The starting design is an antibody Fv modelled against a class I adenylate-forming enzyme family protein from Pseudomonadota. Its residues are numbered sequentially along each chain.

Target: MDANGLLHLRDRTSDMIISGGYNVYPREVEDALITHPAVLEVAVVGLPDDKWVEAVTAVVVLRAGQAATDVELIAHVAAGIASYKKPHRIVFAEAIPKTAVGKLDRKRLKAQLLV

Starting design: VH: QVQLTESGPGLVAPSQSLSITCTVSGFSLSLAVIHWVRQPPGKGLEWLVVIWPGGNTEYNSALKSRLSISKDNSKSQVFLKMNSLQTDDTAMYYCARMVQRSYWGQGTTLTVSS VL: DIELTQSPATLSVTPGDSVSLSCRASQSVSFLLHWYQQKSHESPRLLIKYISTLESGIPSRFSGSGSGTDFTLSINSVETEDFGMYFCQQAYDLDITFGGGTKLEIK

Computed backbone of the complex, before any changes:
Amino acid sequence: MDANGLLHLRDRTSDMIISGGYNVYPREVEDALITHPAVLEVAVVGLPDDKWVEAVTAVVVLRAGQAATDVELIAHVAAGIASYKKPHRIVFAEAIPKTAVGKLDRKRLKAQLLV
Amino acid sequence: QVQLTESGPGLVAPSQSLSITCTVSGFSLSLAVIHWVRQPPGKGLEWLVVIWPGGNTEYNSALKSRLSISKDNSKSQVFLKMNSLQTDDTAMYYCARMVQRSYWGQGTTLTVSS
Amino acid sequence: DIELTQSPATLSVTPGDSVSLSCRASQSVSFLLHWYQQKSHESPRLLIKYISTLESGIPSRFSGSGSGTDFTLSINSVETEDFGMYFCQQAYDLDITFGGGTKLEIK
Repeated sequence: MDANGLLHLRDRTSDMIISGGYNVYPREVEDALITHPAVLEVAVVGLPDDKWVEAVTAVVVLRAGQAATDVELIAHVAAGIASYKKPHRIVFAEAIPKTAVGKLDRKRLKAQLLV
Repeated sequence: QVQLTESGPGLVAPSQSLSITCTVSGFSLSLAVIHWVRQPPGKGLEWLVVIWPGGNTEYNSALKSRLSISKDNSKSQVFLKMNSLQTDDTAMYYCARMVQRSYWGQGTTLTVSS
Repeated sequence: DIELTQSPATLSVTPGDSVSLSCRASQSVSFLLHWYQQKSHESPRLLIKYISTLESGIPSRFSGSGSGTDFTLSINSVETEDFGMYFCQQAYDLDITFGGGTKLEIK
């Protein structure tokens, strides 16, 4: 696998979301969301949910001066990949936490969201 | 349908320990994030502790040496223990799911008095 | 600890007035700022999460704004059921803290 593929697989393995009995990989949902012209950054996490076991949640940073609704972004993912992989929720943020080496810190983000 | 119910001793002498139980229904405790929050009479809210589905915990740093949380998923119960009680621990004690899907118990009053 | 300072401590208004409640953090809390309402003898009720997202079932007269360290809860045309305490809460550093509260009372 190329460097993107190898890094992508390692991220998916450590952060895989099991939602409604389906495997959902955060990177795949992130890759679909980042293709939307208003999206600057995105991180996808699974949050505990009474119905789905884990609900797919996307935290989105919009580009300056751009607008997009949660409905619009969810539809964008559903059209681009698969309906069961679409986010159950979009949260808009000004920044997404990073690790010391600059990677997305999904574990910290998940803990911050779960409070 | 979702319900959280706190049960505790009501009145405790100083230097004793508090033990409060939160019994939940309408959702699976094994999938839930549960917090304890207290509120002294006429005052604001003070967060105490959280337990995540996998059993990880975080504690209010000012109170950490006196607090412990545990749960029993099979009984749908979460337990708070606080040691070395003083009169300023007098408060309403709540268990809650806070931000994802917010549900709060009605609270149980603890009075610490001789 | 991240300290949240709410102002004013008390706000006296007539039903129909529009009001803004302030929450200031001692350091940036990013988007991880939430607002609760607590009426007399009731448990807290989440109103707004992640600065500006209304919790399900909360009337649209409530809104939230701000970023980083300065946040505002706004109530457009206060109704009699809105009187009570309002608290902000941060979850940025996971040593979770609440503001001291603003009391909204009838003038």

All structures and outcomes here are computed, and none has been measured in an assay.

The Fv sits around the target's last helix, R108 to L113, and its tail, L114 and V115. Light F31 lies against a hydrophobic patch formed by target V59, V91, A93, L109 and L113, with light Y50 beside it. Heavy H35, heavy V99, light A91 and light I96 surround target V115. At the polar end of the site, heavy R97 forms a salt bridge with target D50, and heavy Q100 hydrogen-bonds to target R89.

The first step is light Y50R + D93E, and predicted binding is weaker. Light Y50 in CDR-L2 rests on target V91 and L113 and hydrogen-bonds to the L113 backbone, while light D93 has no steady partner. The variant cannot be placed reliably. Arginine may suit this nonpolar surface poorly, although the two substitutions are not separated.

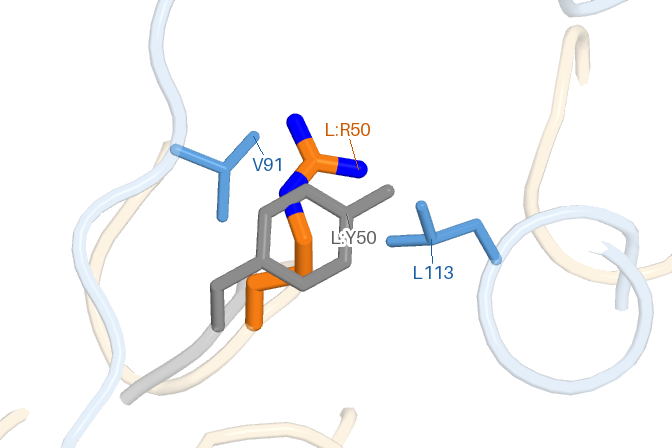
Light Y50R near target V91 and L113, with the old side chain gray, the new one orange and target residues blue. The close-ups each come from a single predicted structure, whose polar contacts are dashed; the discussion ignores those that don't recur across predictions.

Light Y50I + L94M leaves predicted binding about the same. Isoleucine keeps the contact with target V91 but gives up L113 and the hydrogen bond. In CDR-L3, methionine loses the leucine's contacts with target A111 and Q112. These interactions appear dispensable in this pose, and the starting design remains the current lead.

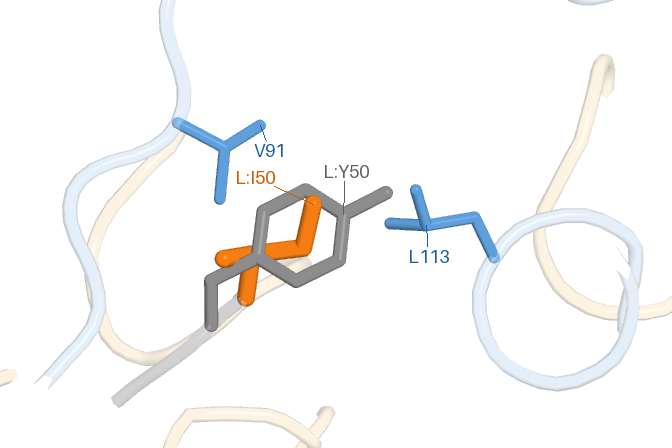
Light Y50I with target V91 and L113.

With light F31L + L94I, the modelled interface deteriorates sharply. No dependable pose emerges, so the new contacts are unknown. A smaller leucine in CDR-L1 may cover less of the patch around target V91 and L113 than the phenyl ring does, but the altered branching at light 94 could also contribute.

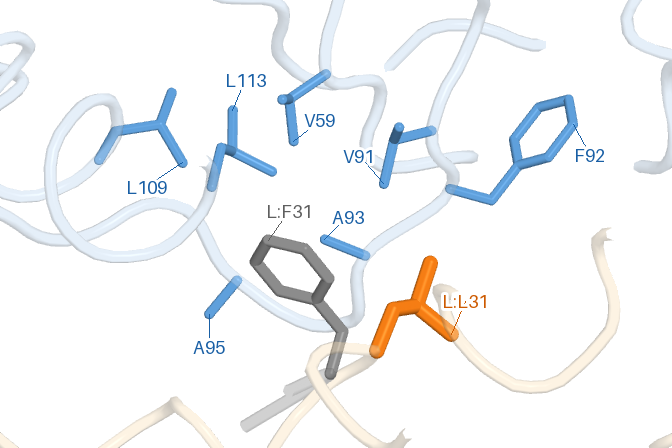
Light F31L beside target V59, V91, A93, L109 and L113.

Heavy Q100V + light F31W underperforms in silico. Tryptophan reaches the same target residues as phenylalanine. Valine in CDR-H3 keeps target L114 and makes a backbone hydrogen bond with V115, but loses L47 and the glutamine's bonds to R89 and the L113 backbone. The missing amide is a plausible cause, though a poorer fit of the larger ring is not excluded.

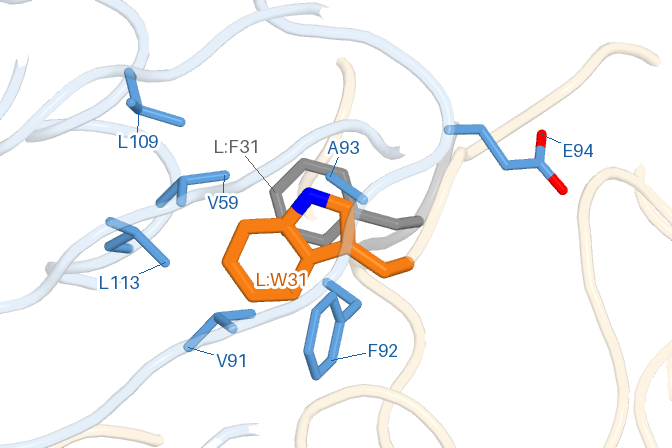
Light F31W among target V59, V91, A93, L109 and L113.

Light A91T is predicted to stabilize the complex and becomes the current lead. Both residues touch target V115 from CDR-L3, and heavy V33 loses its contact with target L114. The contacts do not explain the gain, though threonine may fill the space beside the tail more closely.

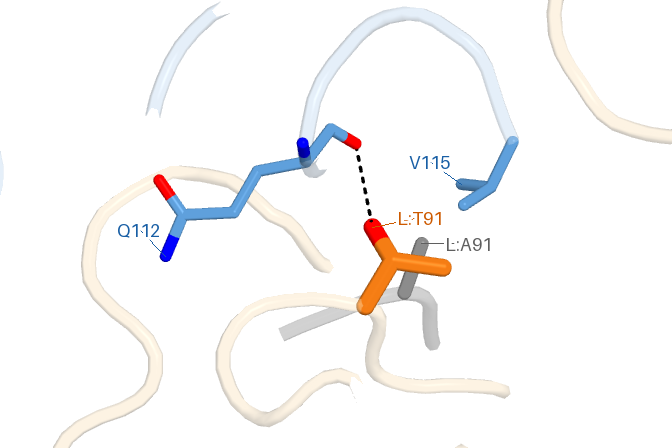
Light A91T with target Q112 and V115.

For light L32R, the predicted effect is strongly negative. The CDR-L1 leucine lies against target Q112, whereas the arginine variant has no trustworthy placement. A long, charged side chain is probably hard to accommodate between the hydrophobic patch and a helix bearing target R108 and K110.

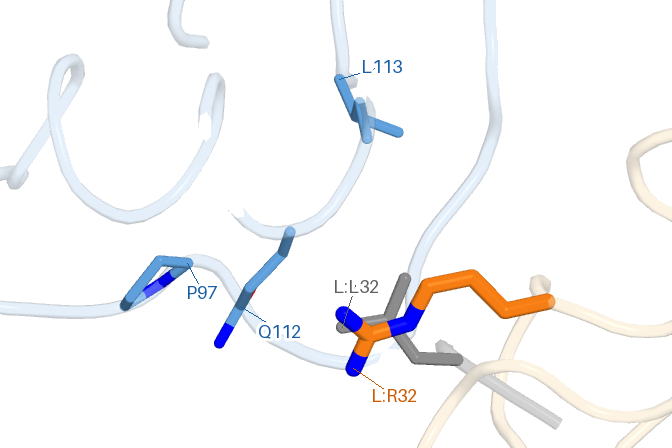
Light L32R near target P97, Q112 and L113.

The next step combines heavy L31T + N56D + M98V with light L32F, and predicted binding is much stronger. Light F32 extends from target Q112 to P97, L109 and L113, a largely nonpolar surface suited to a ring. Heavy L31 only grazed target P48, whereas threonine hydrogen-bonds to D50 and touches V53. Heavy V98 firms up the methionine's marginal contact with target V115, and heavy 56 has no steady partner before or after.

The pose also shifts. Heavy V33 and P53 gain target P48 and heavy V99 gains L114, while heavy H35 and light I96 release V115. No single substitution can be credited, and all four enter the current lead.

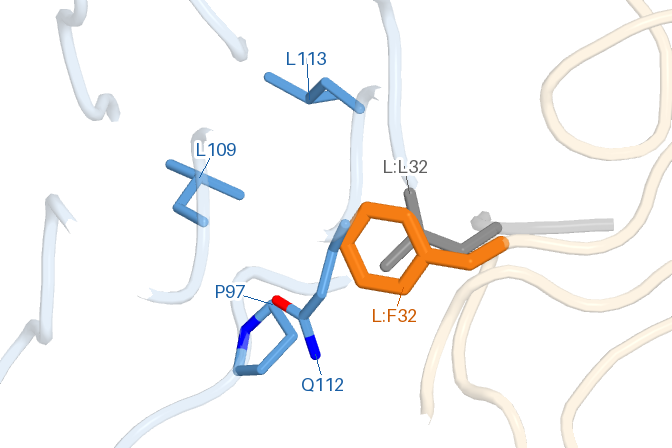
Light L32F with target P97, L109, Q112 and L113.

Heavy V98I has no clear predicted effect and is not kept. Either branched side chain meets target V115. Heavy H35 gains target L114 and light Y50 bonds to the V115 backbone, but light K49 approaches the like-charged target R89. These changes may offset one another.

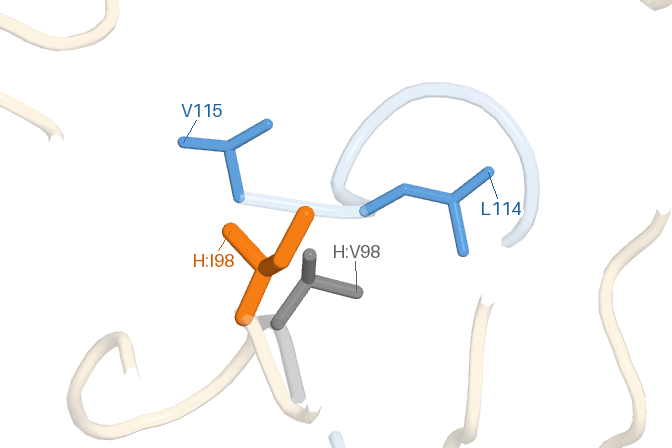
Heavy V98I beside target L114 and V115.

Heavy Q100F + light T53Q is predicted to destabilize the complex. In the shifted pose, heavy Q100 hydrogen-bonds to target D49 and the D50 backbone and lies against R89. Phenylalanine touches target L47, D49, A55 and R89 but cannot make those side-chain bonds, which may account for the loss. Light 53 goes from no steady contact to brushing target V91 and F92, and light K49 again nears target R89.

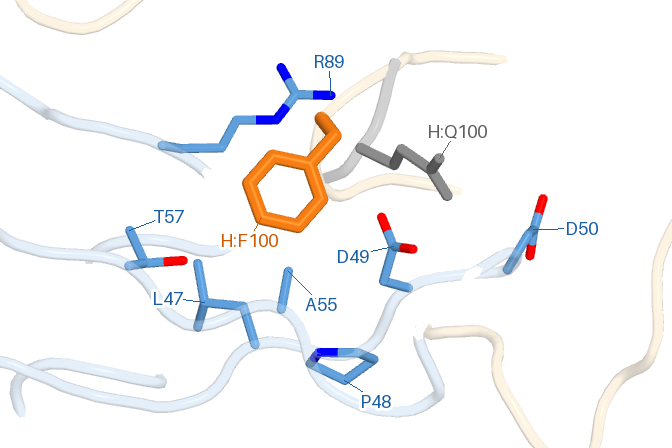
Heavy Q100F with target L47, D49, D50, A55 and R89.

After light F31I + T91N, the modelled interface deteriorates. Light F31 now covers target V59, V91 and A93, of which isoleucine retains only A93. Light T91 bonds to the target Q112 backbone, and asparagine extends this to A111 and L114. Heavy E58 gains a salt bridge with target K107, but heavy-chain contacts with target D50, V53 and L114 are lost. The added polar interactions apparently do not make up for the reduced packing.

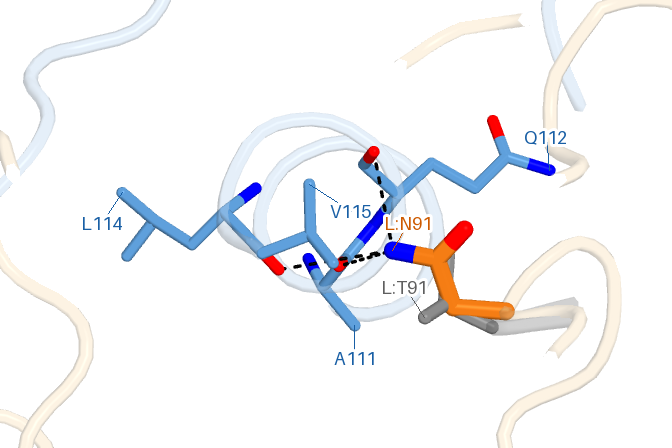
Light T91N with target A111, Q112, L114 and V115.

Light F31L alone makes predicted binding much weaker. Leucine keeps target V91 and A93 but no longer reaches V59, and heavy T31 loses target V53. This isolated substitution suggests that hydrophobicity is not sufficient here and that the patch favors the breadth of a phenyl ring.

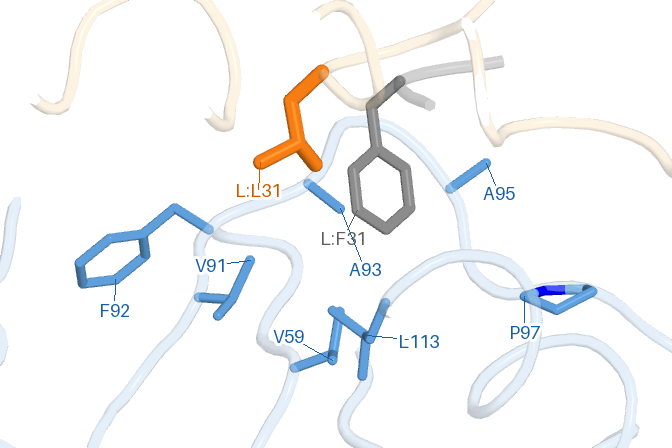
Light F31L with target V59, V91, A93 and L113.

Heavy T31V + R97K with light F31L + Y92W underperforms by a wide margin in silico. Heavy V31 keeps target V53 but has no hydroxyl to bond with D50, while heavy K97 preserves the salt bridge to D50. Light L31 touches target F92 and A93, leaving V59 and V91. Light W92 retains the backbone bond to target Q112 and adds packing against R108 and Q112. Light F31L could explain the loss by itself, so the other substitutions cannot be judged.

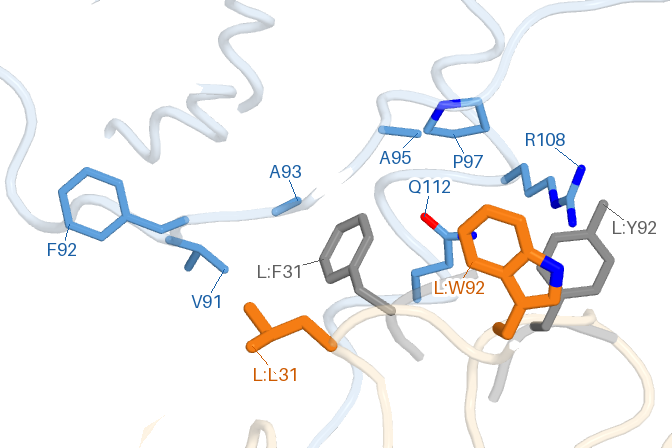
Light F31L + Y92W with target V91, F92, A93, R108 and Q112.

Predicted binding is essentially unchanged by light Y50W, which is not adopted. Tryptophan preserves the tyrosine's contacts with target V91, L113 and V115 and its bond to the L113 backbone. It also reaches target R89, as light K49 draws near that same positive charge. The larger ring appears to fit without a net benefit.

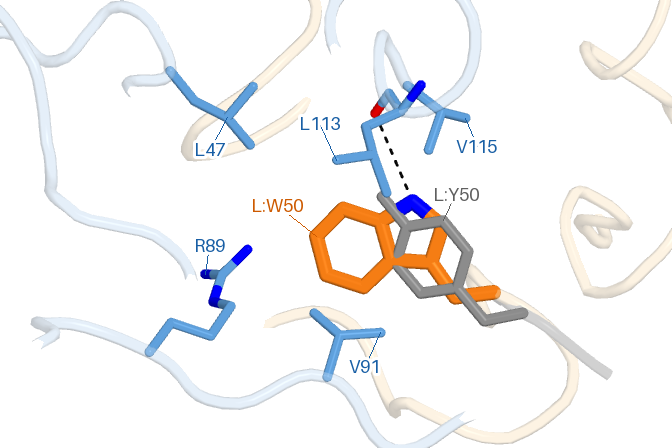
Light Y50W with target R89, V91, L113 and V115.

Heavy Q100Y has a large negative predicted effect. The glutamine's hydrogen bonds to target D49 and D50 give way to a model with no reliable binding position. Together with the valine and phenylalanine variants, this suggests a preference for a slim, flexible polar side chain that a hydroxyl on a rigid ring does not satisfy.

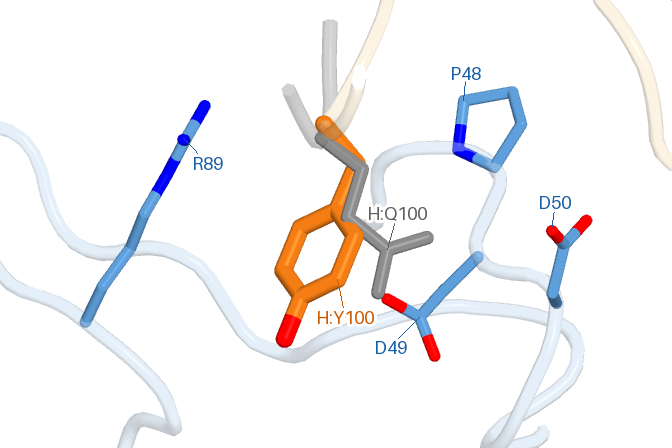
Heavy Q100Y near target P48, D49, D50 and R89.

Light H34L is predicted to destabilize the complex substantially. The CDR-L1 histidine touches target V115, while leucine makes no lasting contact. The heavy chain engages the tail differently, with heavy V33 and H35 meeting target V115 and heavy W52 bonding to the L114 backbone, but contacts with target P48 and V53 are lost. Histidine may hold the tail in a way that lets both parts of the site engage together.

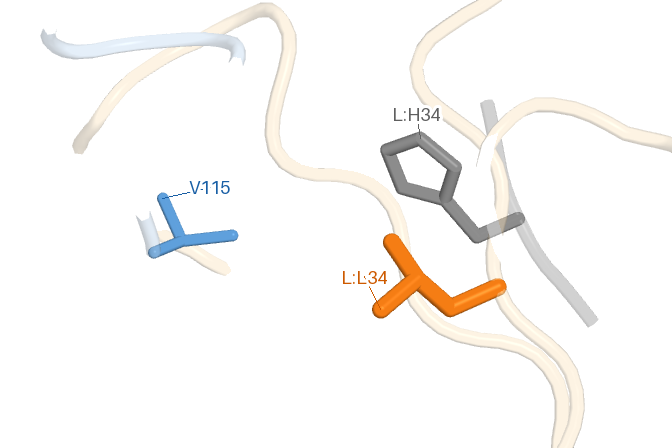
Light H34L beside target V115.

With light Y50W + T91D, predicted binding falls steeply. The pose is too uncertain to show what becomes of light 50's packing or light 91's bond to target Q112. Because light Y50W alone was neutral, aspartate is the likelier cause. It brings a negative charge near backbone carbonyls and cannot donate a hydrogen bond as threonine can.

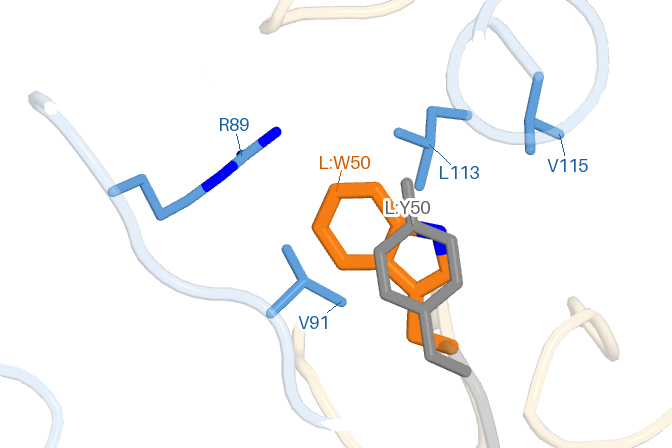
Light Y50W with target R89, V91, L113 and V115.

Light T91H also makes the modelled interface deteriorate severely. Threonine's bond to the target Q112 backbone has no identifiable replacement, as the complex lacks a well-defined pose. Histidine can donate a hydrogen bond, so its bulk or geometry is the more probable obstacle.

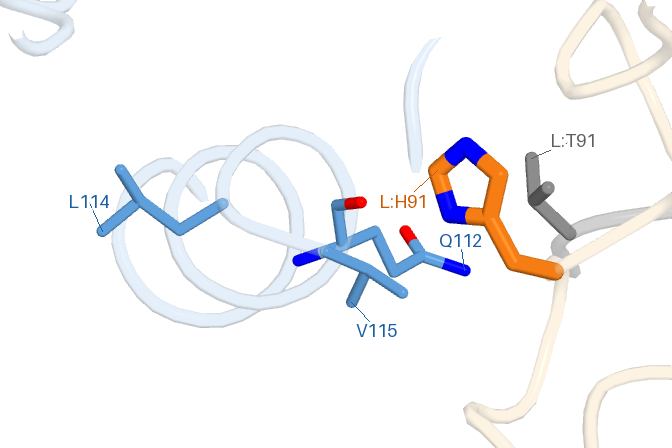
Light T91H near target Q112, L114 and V115.

Light T53Q + Y92F outperforms the current lead in silico and replaces it. Light Q53 skims target I90 and V91, where threonine had no steady contact. Light F92 keeps the bond to target Q112, which uses its backbone and needs no tyrosine hydroxyl. Heavy V99 gains a backbone bond to target R89, and heavy Q100 gains a bond to the D50 side chain. The benefit may therefore be indirect, and it cannot be assigned to either substitution.

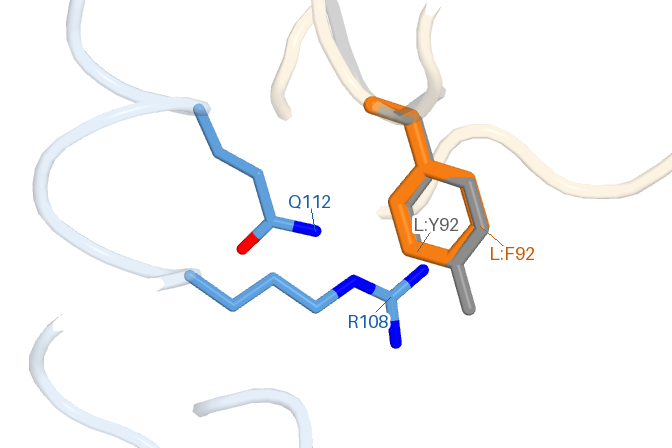
Light Y92F with target R108 and Q112.

This design is the best overall, with a confidently modelled interface and much stronger predicted binding than the start. It carries heavy L31T + N56D + M98V and light L32F + T53Q + A91T + Y92F.

Final design: VH: QVQLTESGPGLVAPSQSLSITCTVSGFSLSTAVIHWVRQPPGKGLEWLVVIWPGGDTEYNSALKSRLSISKDNSKSQVFLKMNSLQTDDTAMYYCARVVQRSYWGQGTTLTVSS VL: DIELTQSPATLSVTPGDSVSLSCRASQSVSFFLHWYQQKSHESPRLLIKYISQLESGIPSRFSGSGSGTDFTLSINSVETEDFGMYFCQQTFDLDITFGGGTKLEIK

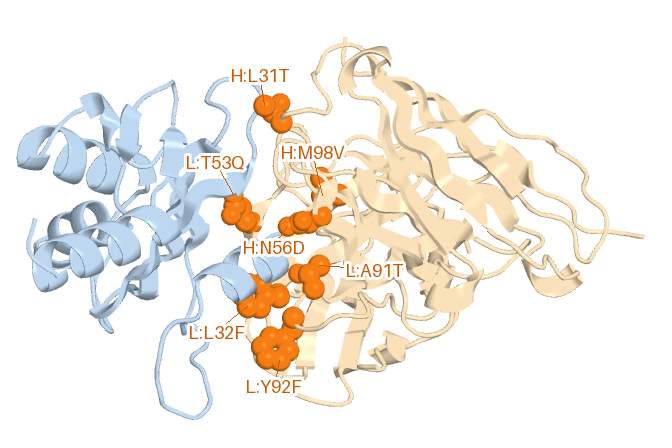
The final complex, with the target pale blue, the binder pale orange and side chains that differ from the start as orange spheres.

For this target, the predictions favor aromatic cover of the hydrophobic surface, with phenylalanine at light 31 over target V59, V91, A93 and L113, and at light 32 against target P97, L109, Q112 and L113. Light 50 accepts tyrosine or tryptophan. Around the tail, they favor histidine at light 34, valine or isoleucine at heavy 98, and a small threonine at light 91 that bonds to the target Q112 backbone. Heavy V33, W52 and V99 enclose target L114. The acidic loop at target D49 and D50 is best met by hydrogen-bond donors and a positive charge, supplied by heavy T31, Q100 and R97.

The predictions most clearly disfavor leucine at light 31 or 34, arginine at light 32, histidine or aspartate at light 91, and tyrosine at heavy 100. Arginine at light 50 and nonpolar residues at heavy 100 are also suspect, though they appear only in combinations. Additional contacts are not in themselves a predicted gain, particularly when they come at the expense of the hydrophobic patch or the acidic loop.